Biochemist: The target is from eukaryotic translation initiation factor 4 gamma 3-like isoform X1 of Alosa sapidissima: MFHRVMKKLRQISIHSELHLRAVVEMVTERAIAEPKFSKVYADLCCCMKGLKVPMAEKRGTTLNFQKLLLNCCKMEFERAVEQVEERQIEDRQRHLEEGLEKTCVEVQQRSLGIFKFIGELFKLKMVSEGIIHDCIVRLLKKSKSLRLKSTSTGHFNPLWSLCVLLCTTGKDLDFERAKPRMDQYFNQMKNPPTGFISCCRMWLI

The starting binder is a nanobody, numbered sequentially rather than by an antibody scheme: QVQLQESGGGLVQAGGSLRLSCAVSGIPPGSYFAYWYRQAPGKQRELVAIILTESLKFYADSAKGRFTISRDNTKNTVYLQMDNLKPEDTAVYYCNADDEDDEYWGQGTQVTVSS

The predicted pose of the binder on its target:
């Protein structure tokens, strides 16, 4: 199925920077929005990883699919996390409690989708272990920040996204390299999400 | 048994529009990728449009901005909306689908664009 897709995509003549960027953005958005198909979209990305196009503005330089995919995932993660605080302030000013809850749920679902997709890409060697460690650090930092503000609603918890990332990456992540960070965070964690320990059990053994 | 049945072809004036339909049977909606090809007289069959998901679509340069591929999962039907048609769009249009096992083809539908 996917090798036939790759042959057909080449027939459509993906030759420009604009086409390659559009493909990456579309695949990433669908993977985030439909996390149950996240593995399918990651497999598609793996088939497209060899796609390269010349950059129109930088002679002799090529733009590759994998680099664009990484940047797109990072941008989506950053955007989703930052929007939570802005929306909470906006909804509180309008006194729309239901609107705030809905916004937080949507951001949480999108965050879960982002980190599931990143985890699937890691299993296919499309993203580096270093990127996974960056994601872990950022989620831990955000969790601490929200806890210190005492404004957490319970509908958005970065630890759920961390759980999804760790469960998705599983044994493919280098435990020795990550274990000191995880041990430190587990020691400071007071109220892990329900099911977090089960999902992260391999890290605790 | 998998079957692809095209319809909606015919004769149209330049600048006009047509909507092709491909009724798919034997494959569940969402379990296959779909494509439109065309073959003009004396030419090789060429890929015109790809739909991988409802949100992930690709077009040949000759079709961009004029053709739209879409899918109706409730009818298990794939469409090709063709706008601003030109005489060079005259061809037999074929529906094509991929699943886990195989690749399937429709019988084709004739589109003729008069000047």
């Amino acid at each position: 199925m996917f090798h036939r897709v790759m042959k057909k995509l080449r027939q459509i003549s993906i030759h420009s920077e604009l086409h390659l960027r559009a493909v990456v953005e579309m695949v990433t958005e669908r993977a985030i929005a439909e996390p149950k198909f996240s593995k399918v979209y990651a497999d598609l990305c793996c088939c497209m990883k060899g796609l390269k196009v010349p950059m129109a503005e930088k002679r002799g330089t090529t733009l590759n699919f994998q680099k664009l995919l990484l940047n797109c995932c990072k941008m989506e993660f950053e955007r989703a996390v930052e929007q939570v605080e802005e929306r909470q302030i906006e909804d509180r000013q309008r006194h729309l409690e239901e609107g705030l809850e809905k916004t937080c749920v949507e951001v949480q679902q999108r965050s879960l989708g982002i980190f599931k997709f990143i985890g699937e890409l890691f299993k296919l060697k499309m993203v580096s272990e270093g990127i996974i460690h960056d994601c872990i650090v950022r989620l831990l930092k955000k969790s601490k920040s929200l806890r210190l503000k005492s404004t957490s609603t319970g509908h958005f918890n970065p630890l759920w996204s961390l759980c999804v990332l760790l469960c998705t990456t599983g044994k493919d992540l280098d435990f020795e390299r990550a274990k000191p960070r995880m041990d430190q965070y587990f020691n400071q964690m007071k109220n892990p999400p329900t099911g977090f320990i089960s999902c992260c059990r391999m890290w605790l053994i | 048994q998998v079957q692809l049945q095209e319809s909606g072809g015919g004769l149209v004036q330049a600048g006009g529009s047509l909507r092709l339909s491909c009724a798919v049977s034997g494959i569940p909606p969402g379990s296959y990728f779909a494509y439109w090809y065309r073959q003009a007289p004396g030419k090789q069959r060429e890929l015109v449009a790809i739909i991988l998901t409802e949100s992930l679509k690709f077009y040949a340069d000759s079709a961009k901005g004029r053709f739209t591929i879409s899918r109706d999962n409730t009818k298990n039907t794939v469409y090709l909306q063709m706008d601003n048609l030109k005489p060079e769009d005259t061809a037999v249009y074929y529906c094509n689908a991929d699943d886990e096992d195989d690749e399937y083809w429709g019988q084709g539908t004739q589109v003729t664009v008069s000047s």

Where do they meet?

Structural biologist: On a mostly helical face of the target. Binder CDR2 covers a hydrophobic patch that includes target V5, L9, I12, V23, M26, V27 and L44. CDR1 lies over the target's N-terminal end, and the acidic CDR3 meets target R4 and K8. Every structure and outcome here comes from computation, with no assay behind it. Each trial mutates the best binder so far, the incumbent, and is compared with it.

Biochemist: Binder L56 rests on target M26 and V27, while E103 lies against target R4 and pairs with K8. Can I order L56→I/E103→Y without losing binding?

Structural biologist: No, predicted binding drops sharply, and no reliable pose emerges. Tyrosine gives up a salt bridge and isoleucine branches closer to the backbone; either could be responsible.

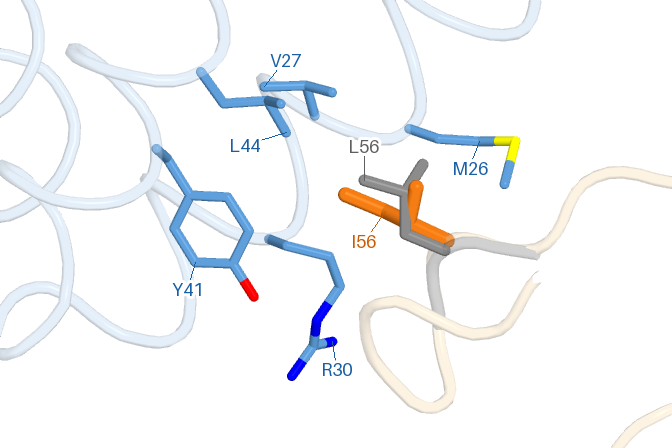
L56→I is overlaid on the earlier pose near target M26, V27 and R30, with the old side chain gray, the new one orange and target residues blue. Dashes in these pictures mark polar contacts in a single prediction; the text counts only contacts that most of the models share.

Biochemist: Binder I50 touches target K8, L9 and I12. What happens with I50→L/E103→I?

Structural biologist: Predicted binding falls steeply, with no dependable placement. Both trials remove the charge at binder position 103, which suggests it matters, but neither isolates it.

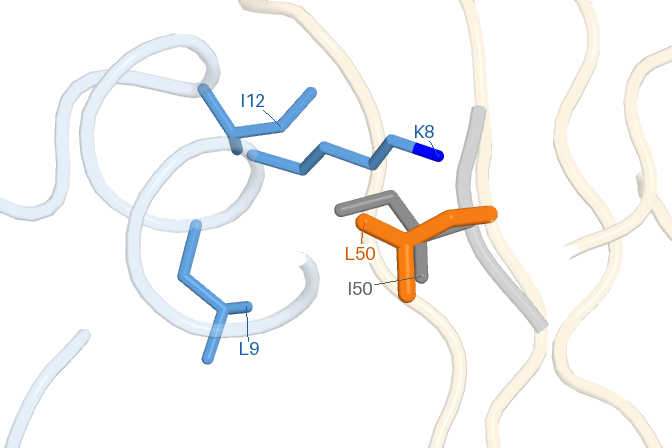
I50→L is overlaid on the earlier pose beside target K8, L9 and I12.

Biochemist: Binder K57 only grazes target M26. How does K57→T compare with the incumbent?

Structural biologist: It is predicted to outperform it and becomes the new incumbent. Threonine also just brushes M26, so the contacts don't explain the gain.

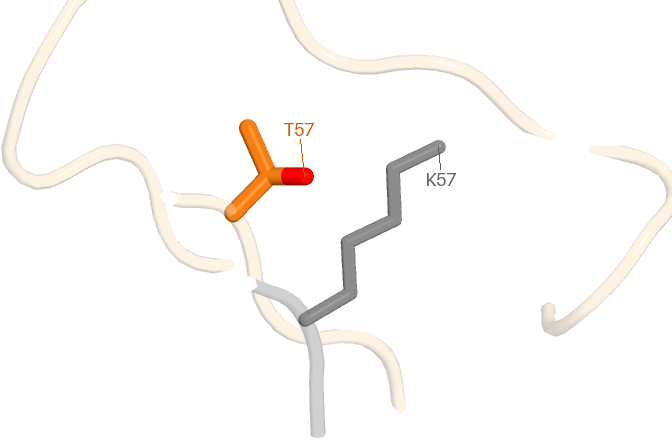
K57→T is shown with no target residue near enough to draw.

Biochemist: Binder F33, in CDR1, sits against target M1, F2 and V5. Does F33→Y outperform the incumbent?

Structural biologist: No, it is predicted to underperform, so it is set aside. Tyrosine keeps M1 and V5 but loses F2, and binder F58 leaves target M26. The hydroxyl may disturb the packing in this version of the interface.

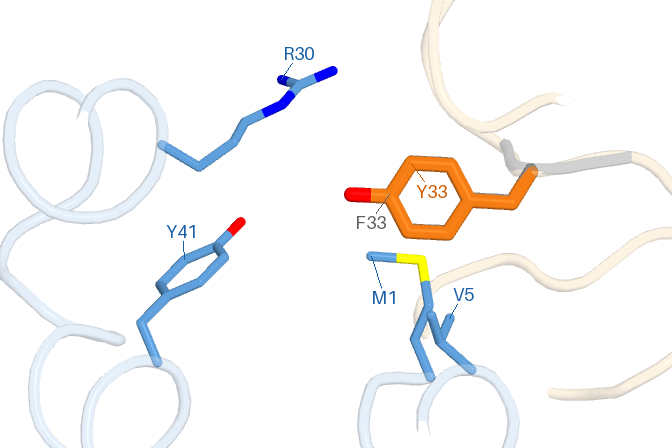
F33→Y is shown near target M1 and V5, with the old binder overlaid on the new pose.

Biochemist: Binder E54 has no consistent target contact. Could E54→P boost affinity?

Structural biologist: No, predicted binding stays about level, and the incumbent stands. Proline reaches target F37, apparently to little benefit.

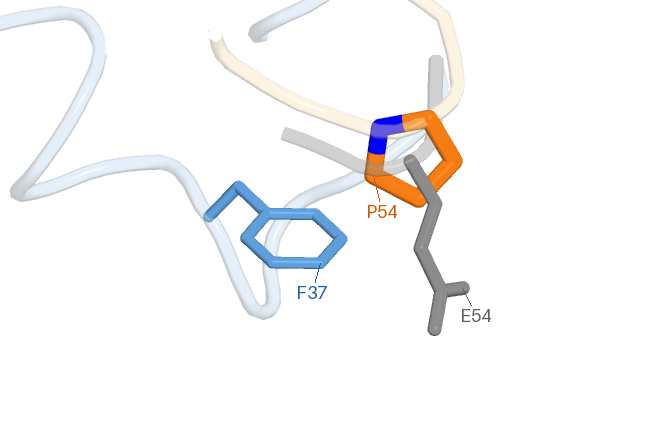
E54→P is shown beside target F37.

Biochemist: Binder T53 touches target F37 and Y41 and hydrogen-bonds to the latter. Can I safely order F33→Y/T53→F?

Structural biologist: Yes, predicted binding improves, and both mutations enter the incumbent. Y33 touches target F2 and V5, while F53 trades the hydrogen bond for packing against F2, V40 and Y41. Binder E54 gains a salt bridge to target K36, though D98 loses its own to K8. Since F33→Y alone did worse, the larger hydrophobic surface of F53 probably drives the gain, perhaps in concert with Y33.

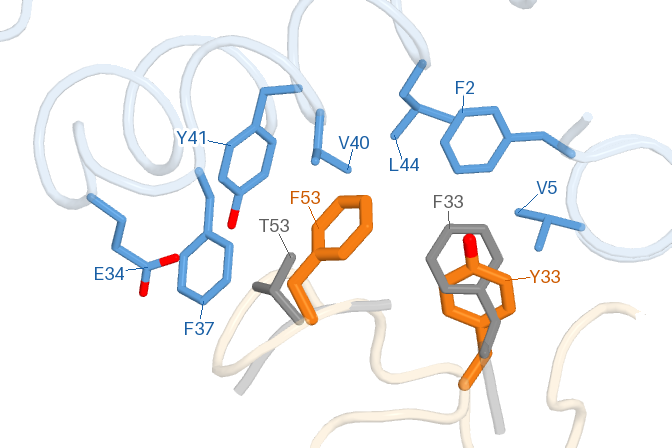
T53→F and F33→Y are shown among target F2, V5, V40 and Y41.

Biochemist: Binder F58 lies on target L9 and V23. What does F58→R do?

Structural biologist: Predicted binding decreases greatly, leaving no credible pose. A charged group is probably costly to bury among those aliphatic side chains.

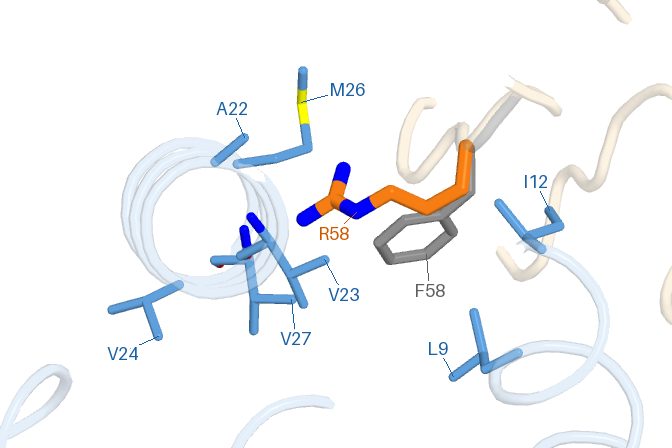
F58→R is overlaid on the earlier pose near target L9, I12 and V23.

Biochemist: Binder L52 touches target V5, and E100 has a backbone hydrogen bond with target R4. How would you rate L52→F/E100→P?

Structural biologist: It roughly matches the incumbent in the predictions, so neither is kept. F52 spans target V5, L9 and L44, and P100 touches M1 in place of the hydrogen bond. Binder I50 loses target K8 and L9, so gains and losses may cancel.

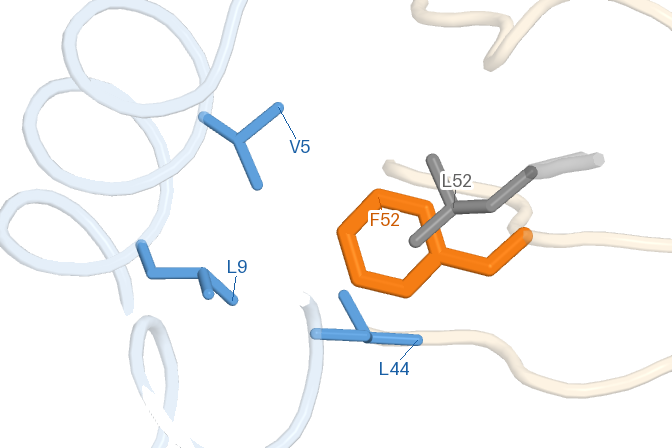
L52→F is shown against target V5, L9 and L44.

Biochemist: Binder E54 now pairs with target K36 and touches F37, although it is near the like-charged E34. Does E54→P/E100→P beat the incumbent?

Structural biologist: No, it is predicted to do far worse. P54 has no lasting contact, P100 touches target M1, and both Y33 and F53 lose target F2. Each proline appeared earlier in a neutral trial, but E54 has since acquired a salt bridge to lose. Two prolines may also restrict the loops too much.

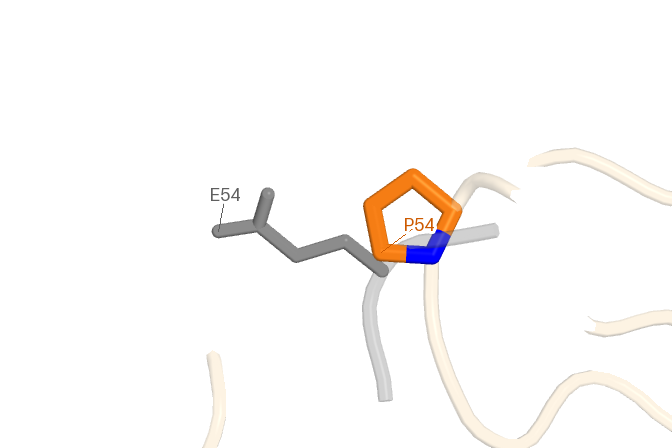
E54→P is shown with the old binder overlaid on the new pose and no target residue within drawing range.

Biochemist: Binder D98, in CDR3, forms a salt bridge with target R4. Could D98→P strengthen binding?

Structural biologist: No, predicted binding is much weaker, and the complex can't be placed with confidence. Proline removes the charge and constrains the backbone, either of which could undo the hold on R4.

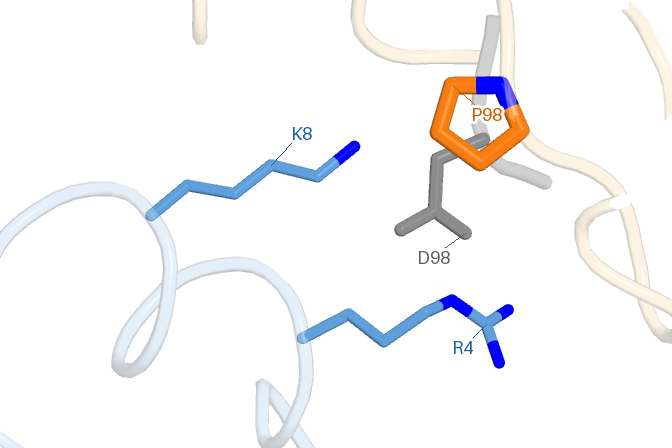
D98→P is overlaid on the earlier pose beside target R4 and K8.

Biochemist: Binder Y35 leans on target K8, and F58 on L9 and V23. Is Y35→F/F58→V safe to order?

Structural biologist: No, expect a large drop in binding. F35 still meets K8, while V58 touches L9 and I12 but no longer V23. Valine may be too small for that patch, though the missing hydroxyl at position 35 could also contribute.

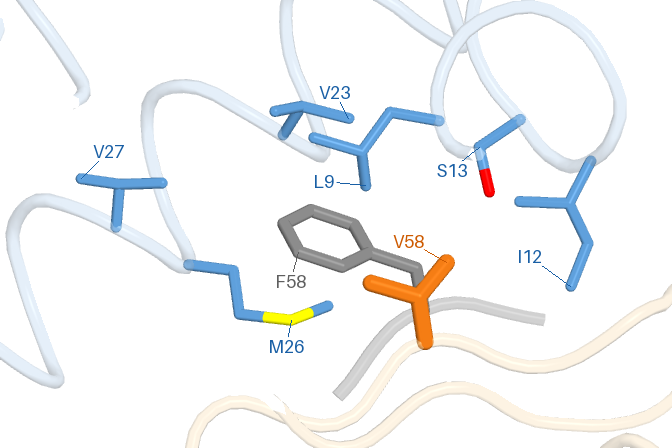
F58→V is shown near target L9, I12 and V23.

Biochemist: Binder S55 hydrogen-bonds to target R30 and E34, and L52 still touches V5. What happens with L52→F/S55→P?

Structural biologist: Predicted binding increases, and the pair joins the incumbent. F52 again covers target V5, L9 and L44, P55 settles on M26, and Y33 gains M1 and L44 while losing F2. Fuller hydrophobic packing and a stiffer CDR2 may outweigh the lost hydrogen bonds, but neither mutation is tried alone.

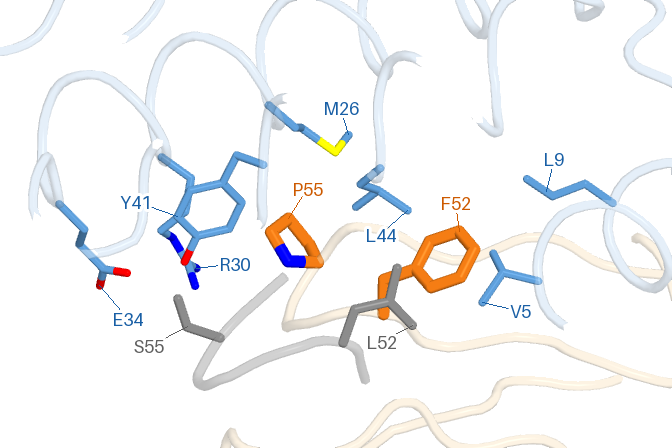
L52→F and S55→P are shown with target V5, L9, M26, R30 and L44.

Biochemist: Back to binder Y35, against target K8. How does Y35→M measure up?

Structural biologist: It is predicted to fall far below the incumbent, with no trustworthy pose. A flat aromatic ring probably supports the lysine side chain better than flexible methionine can.

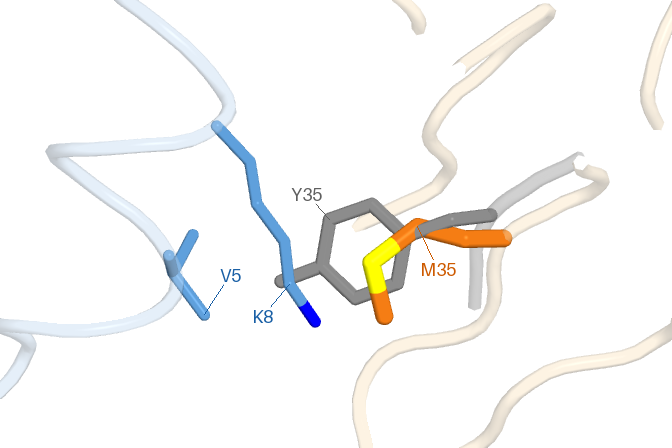
Y35→M is shown near target V5 and K8.

Biochemist: Binder F52 covers target V5, L9 and L44, and F53 now lies against V27, R30 and Y41. Does F52→Y/F53→L outperform the incumbent?

Structural biologist: No, it underperforms by a wide predicted margin, and its placement is uncertain. Tyrosine may push a hydroxyl into a nonpolar pocket, and leucine offers less surface than phenylalanine. Their effects can't be separated.

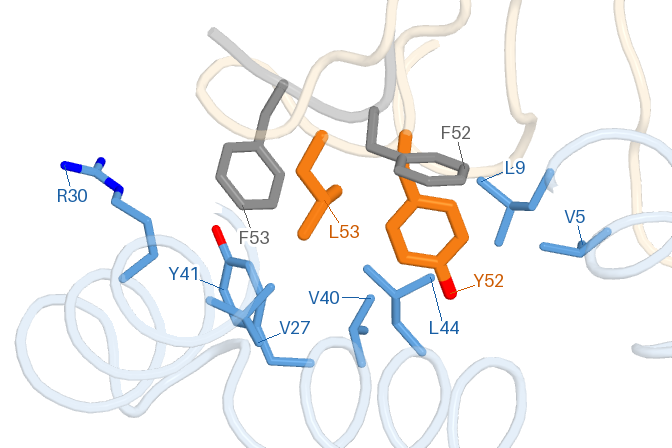
F52→Y and F53→L are shown among target V5, L9, V27, R30, Y41 and L44.

Biochemist: Binder D99 and D102 both make backbone hydrogen bonds with target R4. Could D99→N/D102→G raise affinity?

Structural biologist: No, computed binding stays about the same, and the incumbent remains. Both hydrogen bonds survive, which suggests these positions contribute through backbone more than charge.

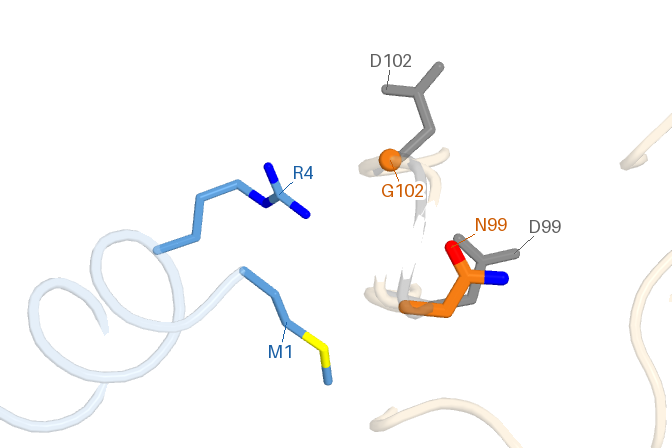
D99→N and D102→G are shown near target M1 and R4.

Biochemist: Binder D98 now pairs with both target R4 and K8, and F53 has its V27, R30 and Y41 contacts. Can I order F53→S/D98→E and keep binding?

Structural biologist: No, binding is expected to drop heavily. E98 retains both salt bridges, whereas S53 keeps only Y41, and binder F58 loses target L9. That points toward the missing ring, although the longer acid isn't cleared.

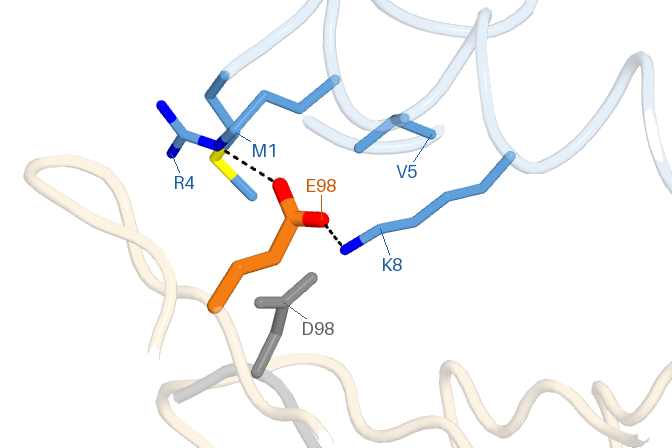
D98→E is shown beside target R4 and K8.

Biochemist: With the same salt bridges at stake, what does D98→Q do on its own?

Structural biologist: Predicted binding decreases markedly and the pose shifts. Q98 merely skims target G195 and F196, and binder D99 and D102 lose their hydrogen bonds with R4. The negative charge at position 98 probably helps anchor CDR3.

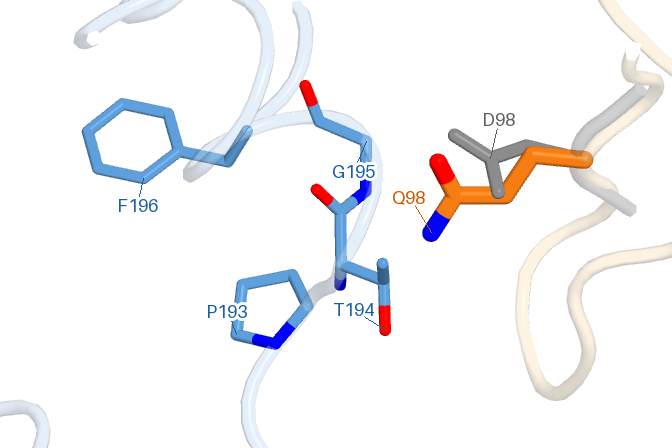
D98→Q is shown near target G195 and F196, with the old binder overlaid on the new pose.

Biochemist: Binder F53 sits on target V27, R30 and Y41, and D99 has its backbone bond with R4. How does F53→D/D99→N compare?

Structural biologist: It is predicted to be far weaker than the incumbent, without a convincing pose. D99→N was tolerated alongside D102→G, so aspartate at 53 is the likelier cause. Even with R30 nearby, that spot seems to prefer a large nonpolar group.

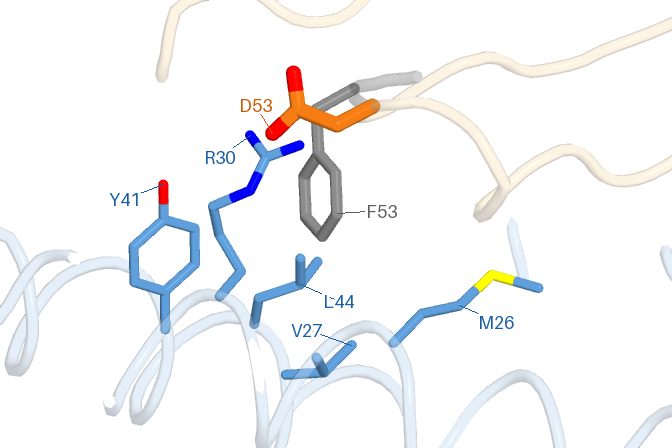
F53→D is overlaid on the earlier pose near target V27, R30 and Y41.

Biochemist: Which design comes out best overall?

Structural biologist: The one carrying F33→Y/L52→F/T53→F/S55→P/K57→T. It is predicted to bind far better than the start, with a confidently modelled interface: QVQLQESGGGLVQAGGSLRLSCAVSGIPPGSYYAYWYRQAPGKQRELVAIIFFEPLTFYADSAKGRFTISRDNTKNTVYLQMDNLKPEDTAVYYCNADDEDDEYWGQGTQVTVSS

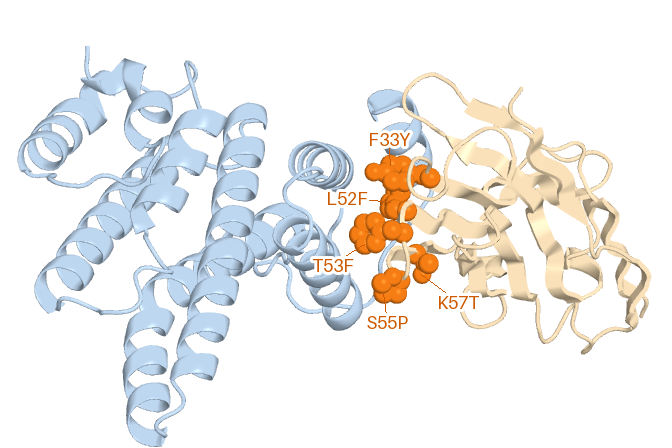
The final complex has the target in pale blue, the binder in pale orange and the side chains that differ from the start as orange spheres.

Biochemist: So what does this target want from a binder?

Structural biologist: The predictions favor a broad hydrophobic CDR2 surface. Binder F52 covers target V5, L9 and L44; F53 lies on V27, R30 and Y41; and F58 reaches L9, I12, I14, V23, M48 and L51. Binder P55 and L56 meet target M26, with Y33 over M1, V5 and L44. Threonine is favored over lysine at binder position 57, for no visible reason.

Around target R4 and K8, they favor an acid at binder position 98, tyrosine at 35 and probably the glutamate at 103. The charges at 99 and 102 look dispensable while the backbone bonds hold.

They argue against small or charged residues at binder positions 53 and 58 and against losing the charge at 98, though several of those warnings rest on paired mutations. Tyrosine at 33 and proline in the loops depend on context, so each needs judging alongside its neighbors.